Scientist: A leucine sits among lysines and methionines on a helix of our target, a cAMP-binding domain from Bacteroidota that belongs to CRP or to a regulatory subunit of cAMP-dependent protein kinases.

The target sequence is: MEALITYLLQFGYLTEQQIALIKSKAHWKKLPKGASFSEAGKVSEEIGYLTEGVCRICYYNKAGEGFTRYFVYEDRFAADFSSFRDALPASEYIEAVTDCTLLVFSKEDFSYLDKAVPGWKDIFARITASVLESKMKAAGNMLVQDAQSRYLHFIEYYPGLANRVPQTMLASYLGITPSSLSRIRKSLL

The starting minibinder, 65 residues long, is: PSEQFSKEVAKDLYNLLLIIIKELGANEEDVDEMVAKVMEILGPAFDEELEKVKEKLKEEVRKMH

Predicted complex (target, then binder):
């Protein structure tokens, strides 16, 4: 719970009374490895702050093959903001890569906070901007032609995740084959 | 591939910026500033797609006023 409050305070100021109210609306949720927090084609009914574990944002082709766009790890929000805020069908899956623990807000609780906490909208607008910046930096990295350089950037940007996620998911994120990733990792030992 | 990748990035940008715009009640100048910041992050390779996103976002702002 305190990790969520510390995170929110990076984006705005909250009084003790507002913090207590936010804590009263956040609910613990466990998400088992392989479970979906958000499913493509369905409307997201929750927004979650990841306190433990790793999630990925991904999609699947007709053959059921998964493609990893983005990772989310501890002390970050896992959400399809468009789906949650505008009641639109989610465009991608949010899946647990490991067992996860989250603090979640329902639409009802989030709407209550929008009205009851004067800084809530501003804080979440800034959180949305932070998520956007992360996605755009990841997108910019995919323009780097050298796959080894993309892997080294991943190591710096996602500390410790190379050993926490399946090699197939990491290879998908990097836009290379699992065998190419193995070769790159061996070359750096 | 670069064309499909650029369009997917532009779609993500549009959707996320639209949320920010609706929450903050942003005007057309705010859209210019936000898109300029993203152009700075991504570099010139995305400029054509980002100009399209900027104009779409400004259209949504006009509808709100």
């Amino acid at each position: 719970m305190e990790a969520l409050i510390t995170y929110l305070l990076q984006f705005g100021y909250l009084t003790e009374q507002q913090i207590a109210l936010i804590k009263s609306k956040a609910h613990w949720k466990k998400l088992p490895k392989g479970a979906s927090f958000s499913e493509a084609g369905k409307v997201s009914e929750e927004i979650g702050y990841l306190t433990e574990g790793v999630c990925r944002i991904c999609y699947y082709n007709k053959a059921g093959e998964g493609f990893t766009r983005y990772f989310v790890y501890e002390d970050r929000f896992a959400a399809d903001f468009s789906s949650f805020r505008d009641a639109l069908p989610a465009s991608e899956y949010i899946e647990a890569v490991t067992d996860c623990t989250l603090l979640v807000f329902s639409k009802e609780d989030f709407s209550y906070l929008d009205k009851a906490v004067p800084g809530w909208k501003d804080i979440f607008a800034r959180i949305t901007a932070s998520v956007l910046e992360s996605k755009m930096k990841a997108a910019g990295n995919m323009l780097v032609q050298d796959a080894q350089s993309r892997y080294l950037h991943f190591i710096e940007y996602y500390p410790g995740l190379a050993n926490r996620v399946p090699q197939t998911m990491l290879a998908s994120y990097l836009g290379i084959t699992p065998s190419s990733l193995s070769r790159i990792r061996k070359s750096l030992l | 591939p670069s064309e499909q990748f650029s369009k997917e990035v532009a779609k993500d940008l549009y959707n996320l910026l639209l949320i920010i715009i609706k929450e903050l009640g942003a005007n057309e100048e705010d859209v210019d500033e936000m898109v300029a910041k993203v152009m700075e992050i991504l570099g010139p390779a995305f400029d054509e797609e980002l100009e399209k996103v900027k104009e779409k976002l400004k259209e949504e702002v006009r509808k709100m006023h």

How is each substitution judged?

Colleague: Each step alters the best design so far, called the reference, and is compared with it. The structures and the changes in binding are all computed predictions, not experimental observations.

Scientist: Does L16→Q, in the binder's first helix, sacrifice binding strength?

Colleague: Yes, predicted strength falls, and the start remains the reference. Glutamine puts a polar amide in place of a hydrophobic side chain, but neither design can be placed reliably on the target, so there are no contacts to explain the loss.

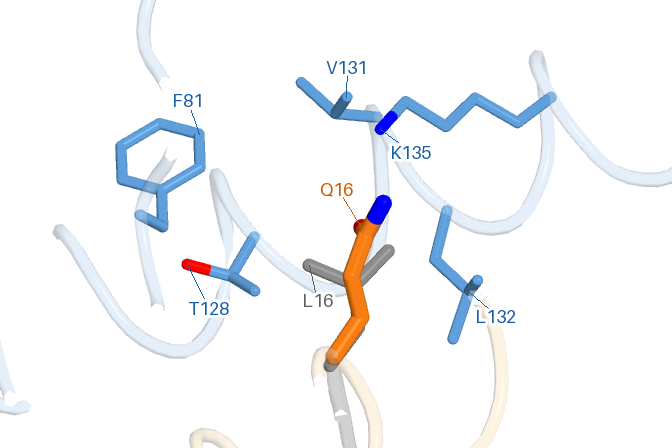
Binder substitution L16→Q, with the old side chain in gray, the new one in orange, and target residues including F81, T128 and L132 in blue. The close-ups each come from a single predicted structure, whose polar contacts are dashed; only those that persist from model to model count as bonds in the text.

Scientist: What does I19→Q, a turn further along, do to affinity?

Colleague: It reduces predicted affinity, so I19 stays. Losing hydrophobic surface may be the cause, though again neither design has a dependable pose to check that against.

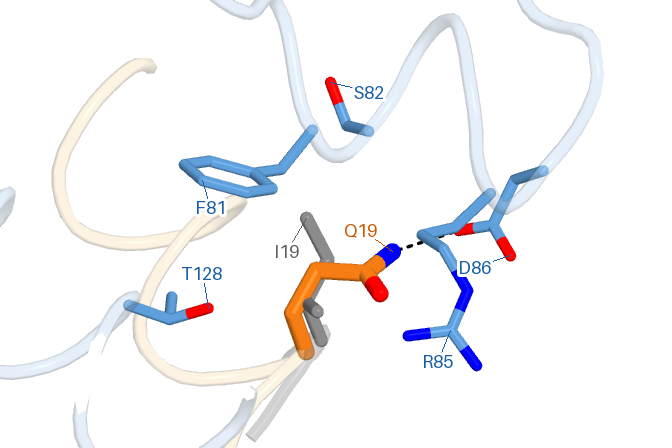
I19→Q, shown with target residues including F81, R85 and T128.

Scientist: How does F5→M, near the start of that helix, compare with the reference?

Colleague: It probably outperforms it and becomes the new reference. The binder now has a well-defined modelled pose, with its M5 against target M142. A flexible methionine may fit more easily than a rigid ring, but there are no reliable F5 contacts for comparison.

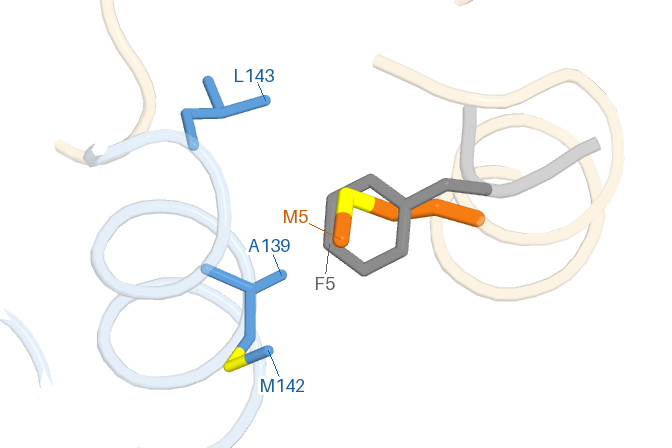
F5→M, shown with target A139, M142 and L143.

Scientist: Does E8→Q, also in the first helix, cost binding strength?

Colleague: Yes, binding is predicted to weaken, so E8 stays. The glutamate forms a salt bridge with R69 on a target strand. Glutamine rests against target R69 and E92 but has no charge to pair. That loss seems to outweigh a new contact between binder A45 and target L143.

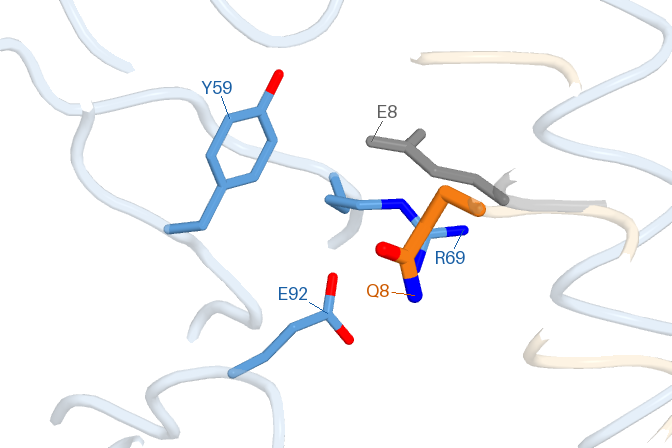
E8→Q, shown with target Y59, R69 and E92.

Scientist: What happens to affinity with P1→L, K11→Q and I41→R in one step?

Colleague: Predicted affinity drops sharply, and none is kept. In the reference, the binder's loop residue P1 touches target L143, its first-helix K11 grazes target S91, and its second-helix I41 lies against target M136 and K137. The variant has no reliable pose. Arginine might be repelled by target K137, but no single substitution can take the blame.

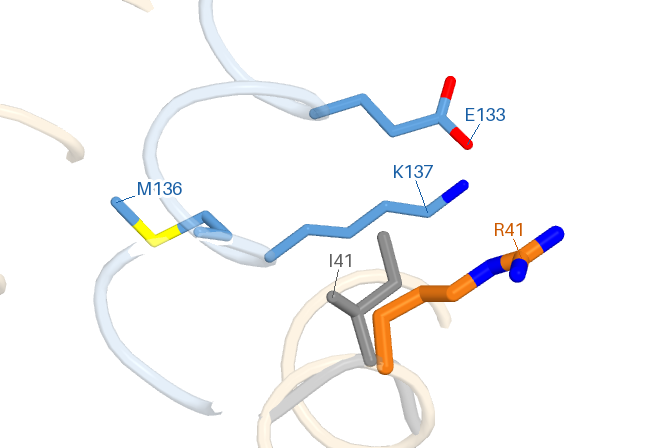
I41→R, with the variant laid onto the earlier design's pose beside target E133, M136 and K137.

Scientist: Evaluate L16→N against the reference.

Colleague: It probably underperforms by a wide margin, so L16 stays. In this reference the leucine nestles against target F81, T128 and L132, whereas the variant has no settled position. Asparagine is short and polar, and plausibly covers that largely nonpolar patch poorly.

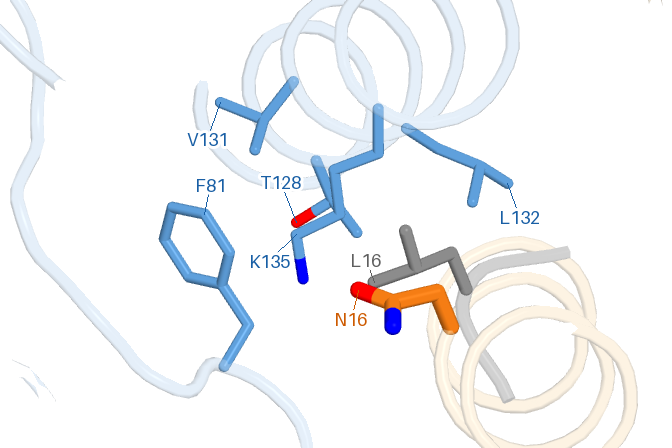
L16→N, shown with target residues including F81, T128 and L132.

Scientist: Does L13→I, in the first helix, give up any strength?

Colleague: Yes, computed binding is weaker, and L13 stays. Both side chains touch target L132, but other contacts shift. Binder V9 moves from target M136 to A139, binder L24 leaves target D122, and binder I41 leaves target K137. Isoleucine branches closer to the backbone, which may change how the helices sit.

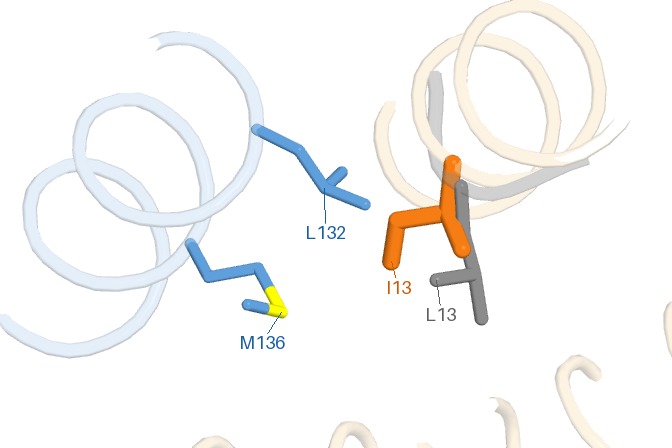
L13→I, shown with target L132 and M136.

Scientist: What does F46→V, in the third helix, do to affinity?

Colleague: It lowers expected affinity, so F46 is retained. The ring reaches target L143, and with valine the pose becomes uncertain. The smaller side chain may fall short of that leucine or support the binder's fold less well.

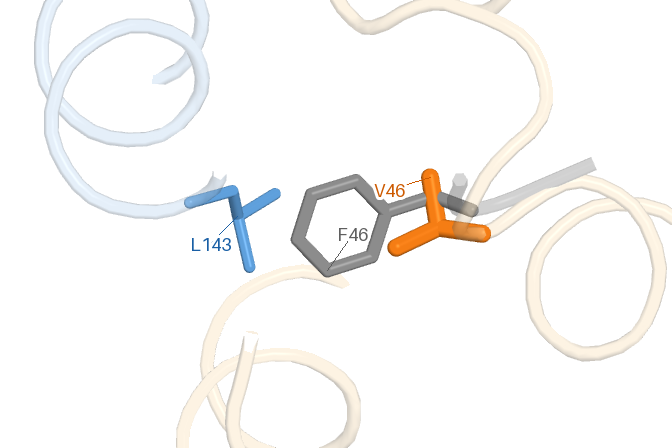
F46→V, shown with target L143.

Scientist: How does E23→L, late in the first helix, measure up?

Colleague: It probably outperforms the reference by a wide margin and is carried forward with M5. Binder E23 has a salt bridge with target R85 but also sits near the negative charge of target D114. Leucine instead lies against target K121 and A125, while binder K22 gains a salt bridge with target D86. Less repulsion, added nonpolar contact and the new charge pair may all contribute.

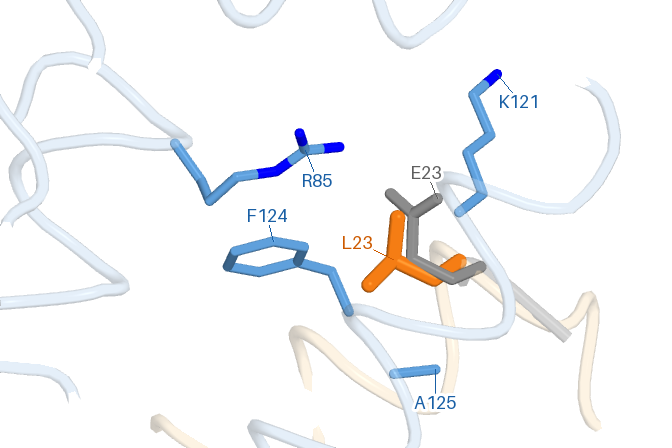
E23→L, shown with target R85, K121, F124 and A125.

Scientist: Does combining E8→N, L16→E and V38→Q sacrifice strength?

Colleague: No, predicted strength improves, and all three enter the reference. At binder position 8, asparagine gives up a hydrogen bond to target Y59 and the salt bridge with target R69, but stays against R69 and makes a backbone hydrogen bond with it. Binder E16 loses target F81, keeps T128 and L132, and adds a salt bridge with K135. In the second helix, binder Q38 keeps valine's contact with target M136 and also reaches L132.

Elsewhere, binder D12 settles against target Y70 and away from the like charge of E92, and binder K37 pairs with target E133. On the other hand, binder M5 leaves target M142, and binder K11 approaches the positive target R69. Pairing with K135 could explain why position 16 accepts glutamate when both neutral amides fare badly, but this step isolates none of the three substitutions.

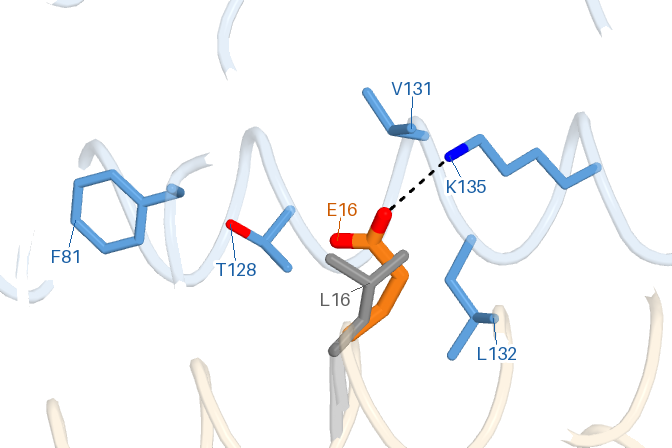
L16→E, shown with target residues including T128, L132 and K135.

Scientist: What does K22→Y, in the first helix, do to affinity?

Colleague: It reduces modelled affinity, so K22 stays. Tyrosine leans on target R85 but cannot replace lysine's salt bridge with target D86. Binder Q4 gains a hydrogen bond to target Y59, and binder K11 no longer crowds the charge of target R69, yet these apparently do not compensate.

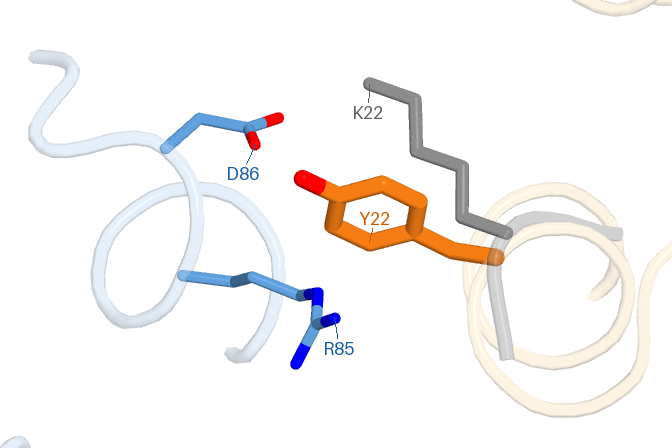
K22→Y, shown with target R85 and D86.

Scientist: Evaluate I19→E against the reference.

Colleague: It probably underperforms, and I19 stays. Like isoleucine, glutamate touches target F81 and T128, and it adds a salt bridge with target R85, so the contacts alone do not explain the loss. Since glutamine also does worse here, a reasonable inference is that taking a polar group out of water beside F81 is costly.

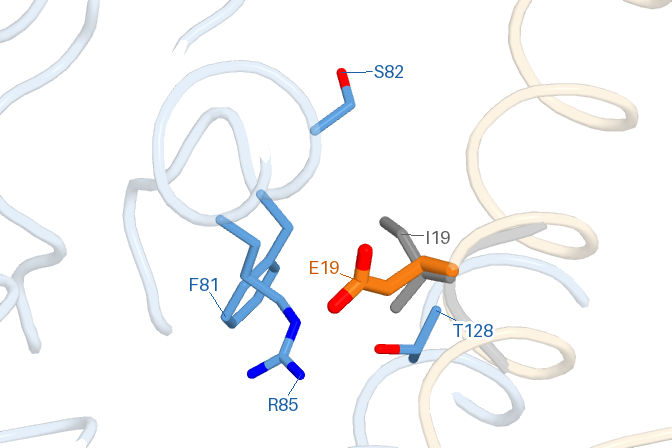
I19→E, shown with target F81, S82, R85 and T128.

Scientist: Does the neighbouring I20→T cost strength?

Colleague: Yes, the predicted loss is large, and I20 is retained. Isoleucine covers target A125, T128 and A129, and the threonine variant cannot be placed with confidence. The two small alanines probably leave room that a bulky hydrophobic side chain fills better than a smaller, polar one.

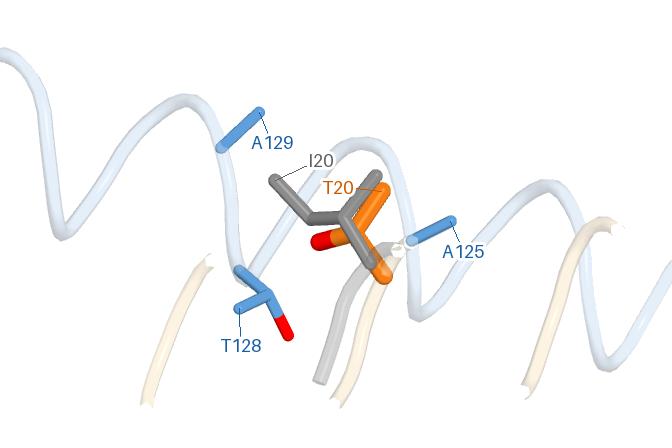
I20→T, shown with target A125, T128 and A129.

Scientist: How does affinity respond to L17→R, in the same helix?

Colleague: It falls steeply in the prediction, so L17 stays. The leucine meets target L132, while arginine leaves the binder without a clear pose. A long, charged side chain is likely hard to bury there and could also disturb the binder's own core.

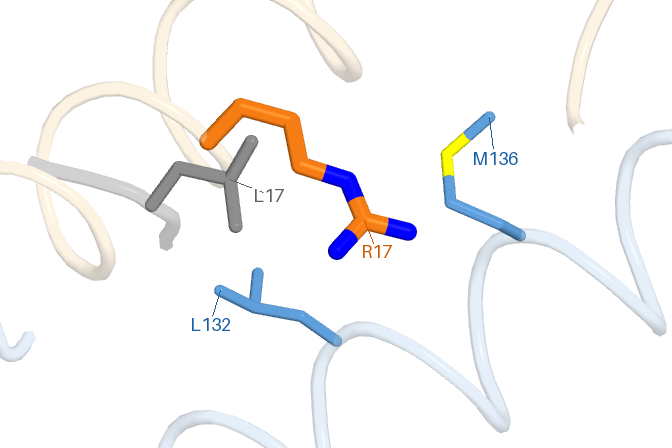
L17→R, shown with target L132 and M136.

Scientist: How does L13→W compare with the reference?

Colleague: It probably does far worse and is dropped. Binder L13 sits against target L132, and no dependable arrangement emerges with tryptophan. Both tryptophan and isoleucine are hydrophobic, so size and shape appear to matter here as well.

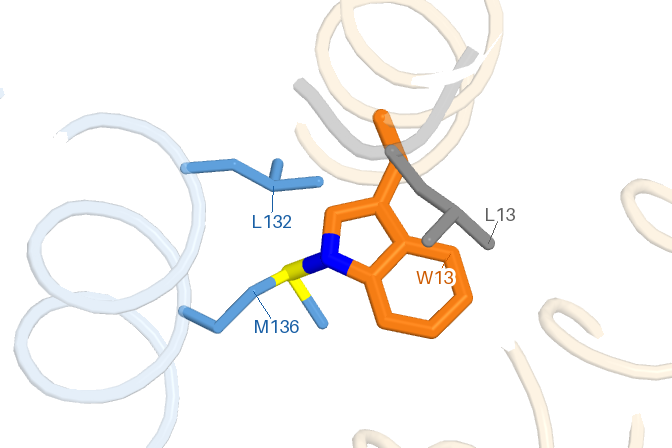
L13→W, shown with target L132 and M136.

Scientist: Do V9→L, L13→K and E16→Q, together in the first helix, sacrifice strength?

Colleague: Yes, binding is predicted to be much weaker, and the reference stands. There, binder V9 touches target M136, binder L13 touches target L132, and binder E16 lies against target T128 and L132 while pairing with K135. The variant's placement is unresolved. Putting a charge at position 13 and removing one at 16 are plausible costs, but the three effects cannot be separated.

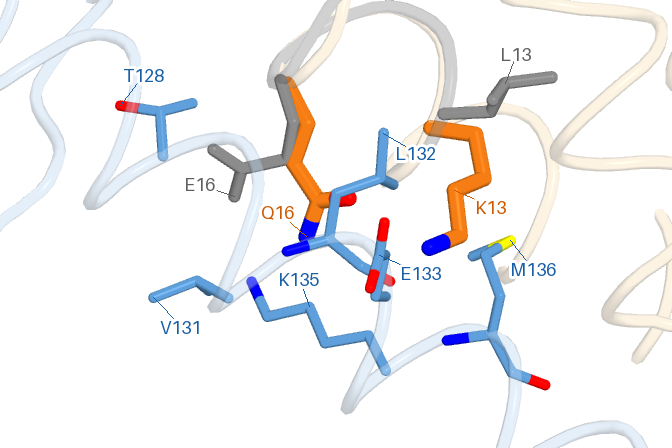
E16→Q and L13→K, with the variant laid onto the earlier design's pose beside target residues including T128, L132, K135 and M136.

Scientist: Which design is best overall?

Colleague: The one carrying F5→M, E8→N, L16→E, E23→L and V38→Q. It is predicted to bind far better than the start, and its interface is modelled with confidence.

Its sequence is: PSEQMSKNVAKDLYNELLIIIKLLGANEEDVDEMVAKQMEILGPAFDEELEKVKEKLKEEVRKMH

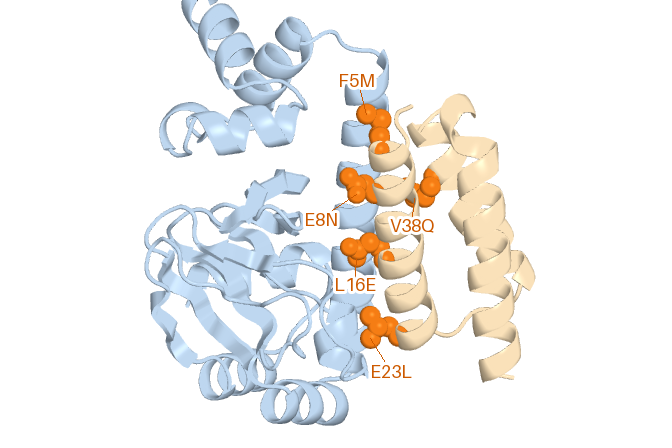
The whole final complex, with the target in pale blue, the binder in pale orange, and side chains that differ from the start as orange spheres.

Scientist: What does this target want from a binder?

Colleague: The predictions favor a hydrophobic helix face laid along the target from A125 to L132. On the binder, that means leucines at 13 and 17 against target L132, isoleucine at 19 against target F81 and T128, isoleucine at 20 over target A125 and A129, and leucine rather than glutamate at 23. Further along, binder V9, Q38, I41 and L42 gather around target M136, though none is varied alone. Beside target L143, methionine is favored over phenylalanine at binder position 5, and phenylalanine over valine at 46.

They also favor complementary charges around that face, most clearly binder K22 with target D86. The best design pairs binder K11, D12, E16 and K37 with target E92, R69, K135 and E133, respectively, although their separate contributions are unknown. Binder N8, E16 and Q38 are supported only as a set.

The predictions argue against polar side chains at binder positions 17, 19 and 20, a bulkier or differently branched residue at 13, a neutral amide at 16, and glutamine in place of glutamate at 8. An extra salt bridge is not enough to recommend a substitution where the target appears to want nonpolar contact.